Researcher: The target is an HPr domain-containing protein from unclassified Candidatus Omnitrophota: MPIIKKKMIVKNKQGLHARPAAVFVQIANKFDARITVSCGKEQVNGKSIMGILMLGAEKESSIVIETDGEDAQLAMAELEKIVTKEEGL

The starting nanobody, numbered sequentially along its chain, is: QVQLVESGGGLAQAGGSLRLSCAASGRYSSLKIAAWFRQPPGKEREFVAAGNLKRPSTYYADSVKGRFTISRDNAKNTVYLQMNSLKPEDTAVYYCAANTNLLNLEESEFEYWGQGTQVTVSS

Modeller: Every structure here, and every gain, loss or lack of change, is computed rather than measured.

Researcher: The first trial is L105→Q in the binder's CDR3, where the leucine rests against target M50. What happens?

Modeller: Predicted affinity falls sharply, so leucine stays. Glutamine still reaches M50, but its polar amide is probably a poor partner for the greasy methionine side chain.

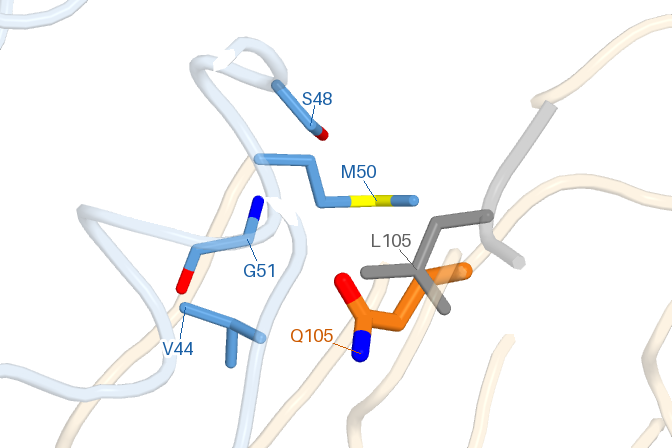
Binder L105→Q, with the old side chain gray, the new one orange, and target V44, S48, M50 and G51 blue. These views use one predicted model apiece and draw its polar contacts as dashes; the description keeps to bonds found in a majority of the models.

Researcher: In CDR2, R55 only grazes target L55 and G56. What does R55→Y do?

Modeller: The design is less likely to bind, by the model. Tyrosine finds no stable contact with the target. A rigid ring may be unable to follow a surface that the long, flexible arginine can reach.

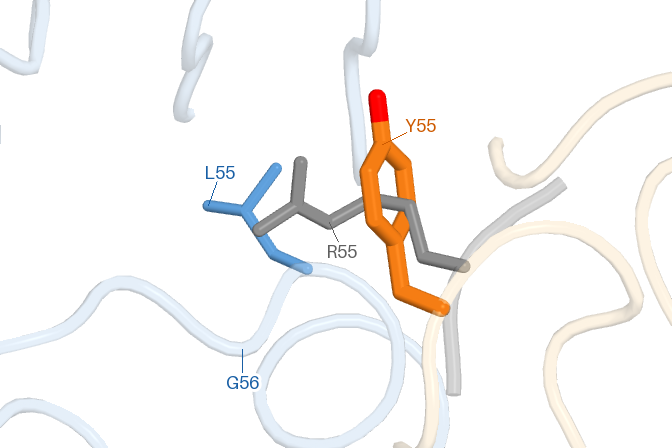
Binder R55→Y beside target L55 and G56.

Researcher: The binder's G51, also in CDR2, has only faint contact with target M54. How does G51→D fare?

Modeller: It is disfavored by the calculation. Aspartate makes equally little contact, so the contacts don't explain the loss.

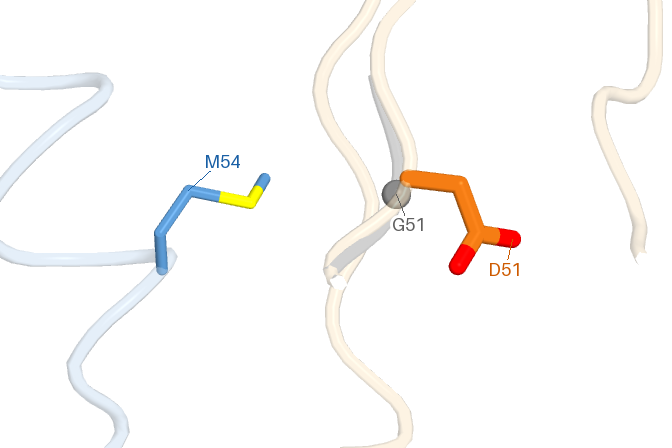
Binder G51→D with target M54.

Researcher: Its neighbor N52 hydrogen-bonds to the backbone of target M54. What about N52→G?

Modeller: That is predicted to be tolerated, with no gain, so asparagine remains. Glycine loses the bond and hardly meets M54, while binder I33 picks up target M50 and binder Y59 picks up target I49. Those contacts may compensate, or the bond may contribute little.

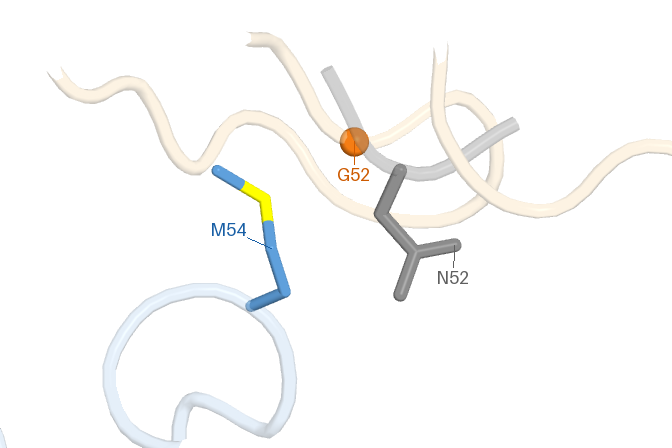
Binder N52→G with target M54.

Researcher: Back in CDR3, L105→Y replaces the leucine lying against target M50. What is the result?

Modeller: Predicted affinity decreases greatly, and the nanobody can no longer be placed reliably on the target. Tyrosine may be too bulky. Taken with glutamine, it suggests that this site needs both leucine's modest size and its nonpolar character.

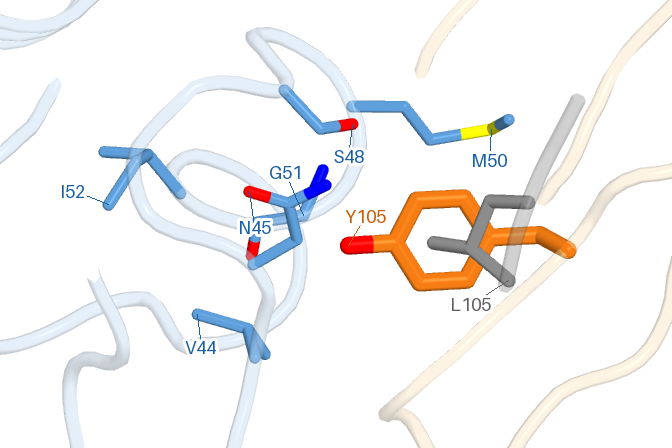
Binder L105→Y among target V44, N45, S48, M50, G51 and I52.

Researcher: S57 in CDR2 sits against target M54. How does S57→N compare?

Modeller: Predicted affinity rises, and this becomes the best design so far. Asparagine keeps the M54 contact and adds a hydrogen bond to the backbone of target L53, while binder Y59 gains target I49. The longer side chain plausibly spans a gap that serine cannot.

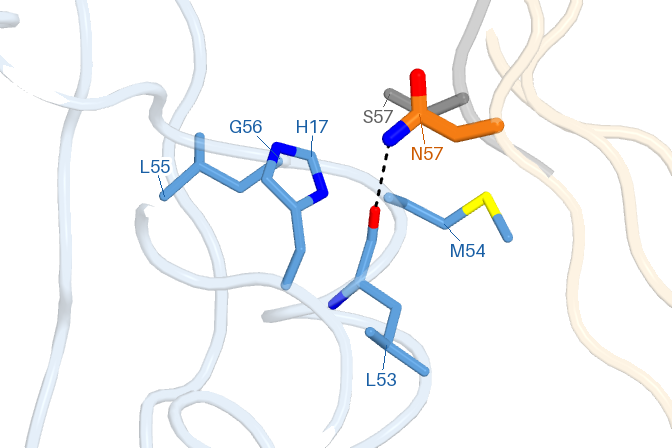
Binder S57→N near target H17, L53, M54, L55 and G56.

Researcher: With N57 carried forward, the next trial is Y59→I. This CDR2 tyrosine lies across target I49, M50 and L53.

Modeller: The substitution is predicted to be damaging. Isoleucine retains target M50 and L53 and adds M54, but loses I49. The broad aromatic ring probably covers this helical surface better than a short, branched chain.

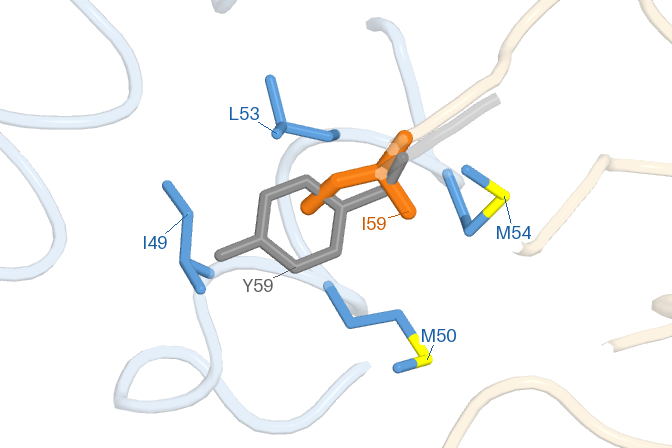
Binder Y59→I with target I49, M50, L53 and M54.

Researcher: L102 in CDR3 contacts target E42, V44 and M54. What follows from L102→T?

Modeller: The design is much less likely to bind, by the model. Threonine trades that packing for a hydrogen bond to the backbone of target Q43. Binder L103 also gains a backbone-to-backbone bond with Q43, while binder K32 stops packing against target E42. The new bonds apparently cannot replace a hydrophobic side chain bridging the target's strand and helix.

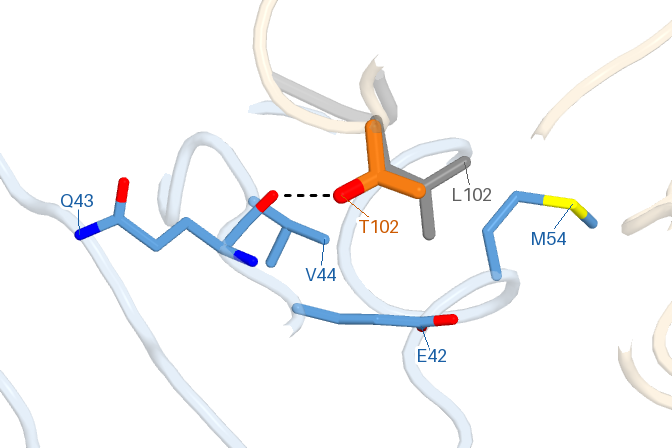
Binder L102→T with target E42, Q43, V44 and M54.

Researcher: And I33→F in CDR1? In the best design so far, the isoleucine touches target M50 and M54.

Modeller: Predicted affinity decreases. Phenylalanine meets the same two methionines, so the contacts alone give no reason, though the larger ring may fit less comfortably.

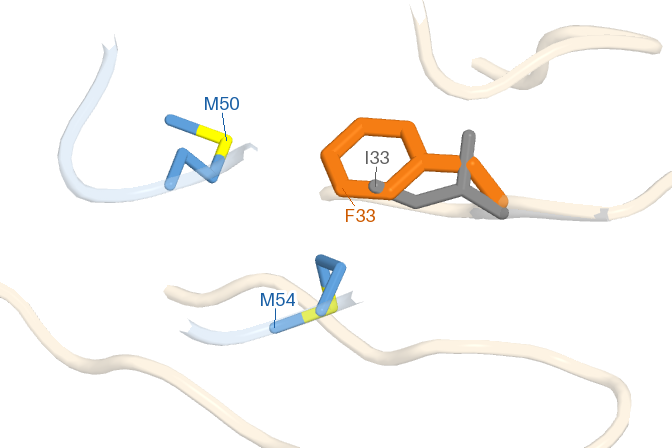
Binder I33→F beside target M50 and M54.

Researcher: N57→L changes the CDR2 asparagine that touches target M54 and bonds to the backbone of target L53. How does it come out?

Modeller: It is predicted to be advantageous, giving a new best design so far. Leucine gives up the hydrogen bond and nestles against target M54 and G56. Nonpolar packing seems to be worth more here than that bond, and asparagine's advantage over serine may have owed something to size.

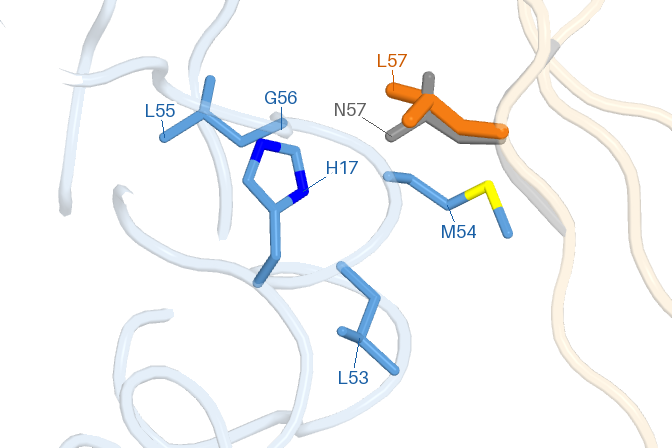
Binder N57→L near target H17, L53, M54, L55 and G56.

Researcher: With L57 in place, what does G51→R do? The binder's glycine still just brushes target M54.

Modeller: Predicted affinity is essentially unchanged, and glycine is kept. Arginine also scarcely reaches M54. Since so large a residue is accommodated, aspartate's earlier penalty may reflect its negative charge more than its bulk, although position 57 differs between the two trials.

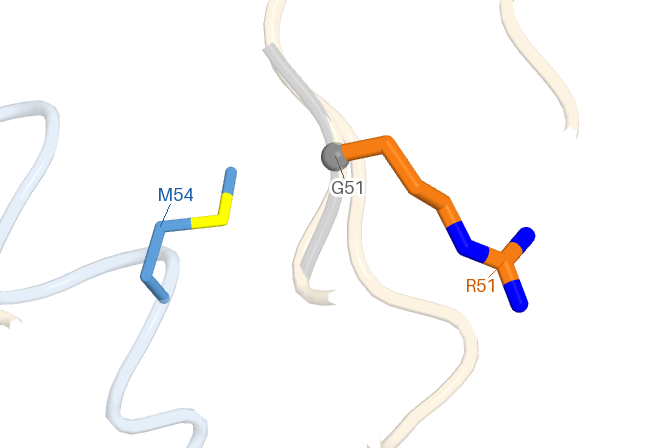
Binder G51→R with target M54.

Researcher: Next is L102→S, at the CDR3 leucine spanning target E42, V44 and M54.

Modeller: The calculation strongly disfavors it and yields no dependable arrangement of the complex. Serine is small and polar like threonine, and probably leaves the same hydrophobic patch uncovered.

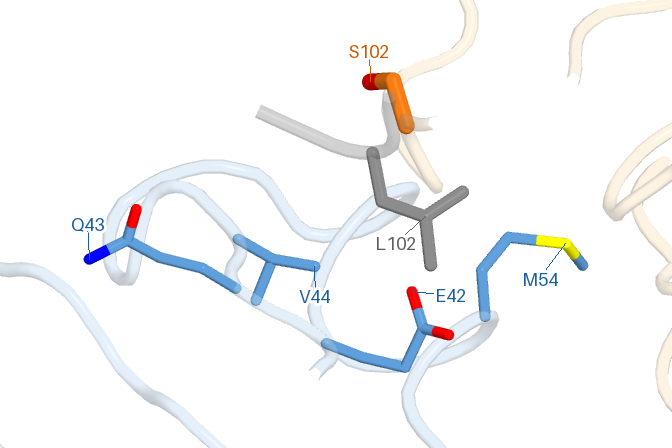
Binder L102→S with target E42, Q43, V44 and M54.

Researcher: What about L102→F, replacing that same leucine with an aromatic residue?

Modeller: Predicted affinity falls, though less steeply than with serine. Phenylalanine preserves the contacts with target E42, V44 and M54. Its hydrophobicity likely limits the damage, but a flat ring may match the space less well.

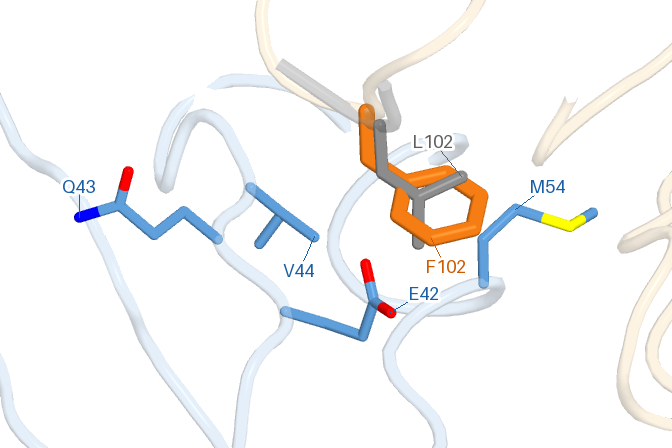
Binder L102→F with target E42, Q43, V44 and M54.

Researcher: And L102→W, putting tryptophan where leucine meets those target residues?

Modeller: It is predicted to be severely damaging, and the binder's position on the target becomes uncertain. The double ring is probably too large, which suggests that hydrophobicity helps here only within a limited volume.

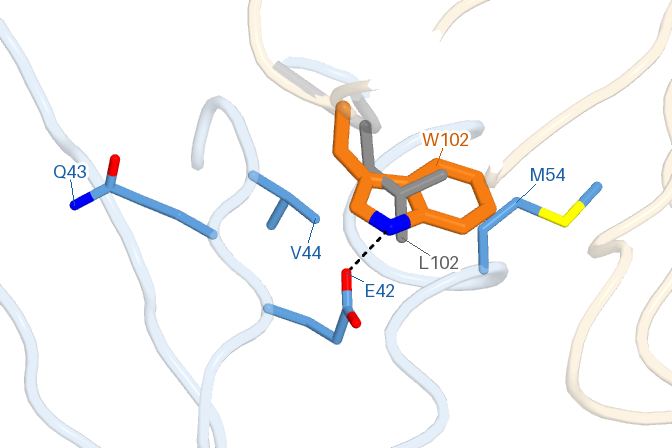
Binder L102→W with target E42, Q43, V44 and M54.

Researcher: In CDR2, L57 rests on target M54 and G56. What is the effect of L57→M?

Modeller: The design is about as likely to bind, by the model, so leucine stays. Methionine holds both contacts and adds target L53 without a clear benefit. Either nonpolar chain seems able to cover this spot.

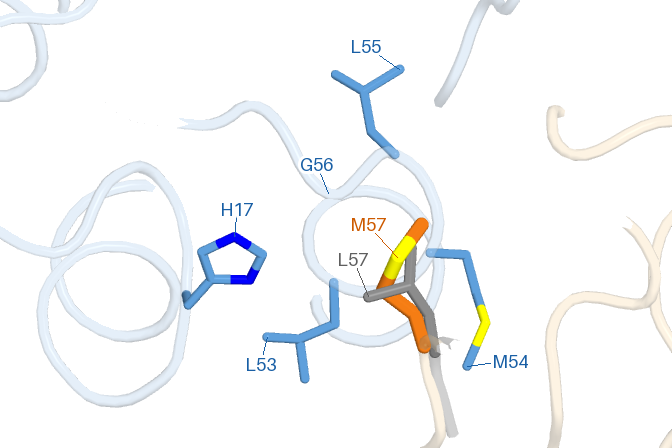
Binder L57→M near target H17, L53, M54, L55 and G56.

Researcher: The adjacent binder residue, T58, makes marginal contact with target M54. How does T58→M do?

Modeller: Predicted affinity holds roughly steady, and threonine is retained. Methionine engages M54 no more closely, so this side chain probably lies outside the main interface.

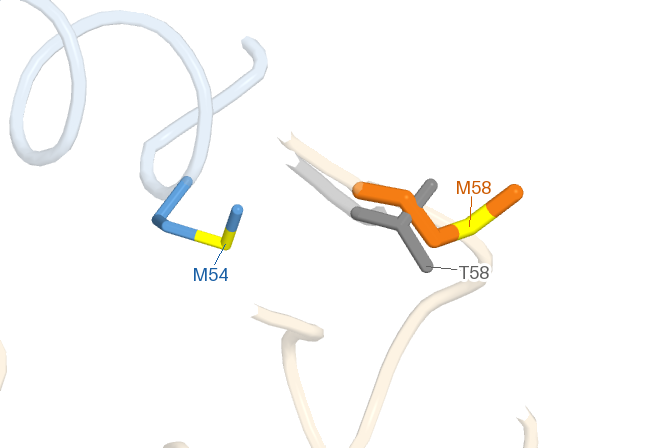
Binder T58→M with target M54.

Researcher: Which design is best overall?

Modeller: It differs from the start only by S57→L, reached through asparagine, and its predicted affinity is far higher, with a confidently modelled interface. Its sequence is: QVQLVESGGGLAQAGGSLRLSCAASGRYSSLKIAAWFRQPPGKEREFVAAGNLKRPLTYYADSVKGRFTISRDNAKNTVYLQMNSLKPEDTAVYYCAANTNLLNLEESEFEYWGQGTQVTVSS

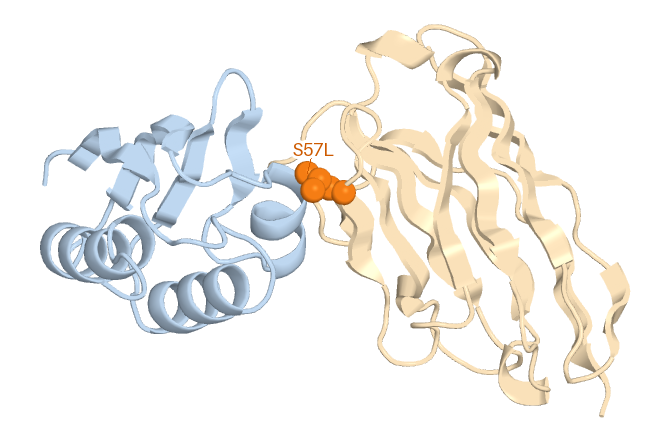
The whole final complex, with the target pale blue, the binder pale orange and the side chain from S57→L as orange spheres.

Researcher: What does this target want from a binder?

Modeller: The predictions favor close hydrophobic cover of the target's helical M50 and M54 and of the strand from E42 to V44. On the binder, leucine is preferred at 102 and 105, isoleucine over phenylalanine at 33, and tyrosine over isoleucine at 59. Position 57 does best with leucine or methionine. Binder F47 and A50 also meet target M50, and binder L103 meets target Q43 and V44, though no trial tests them.

Polar contacts complete the final model. Binder K32 forms a salt bridge with target E42. Binder R55 forms another with target E58 and bonds to the backbone of target L55 and G56. Binder N52 bonds to the backbone of target M54, but glycine is tolerated in its place, as are arginine at binder position 51 and methionine at 58.

Above all, the predictions favor keeping polar residues and large rings out of binder positions 102 and 105. They also argue against aspartate at 51 and tyrosine at 55. At both 57 and 102, they prefer a well-fitting nonpolar side chain to one that offers an extra hydrogen bond.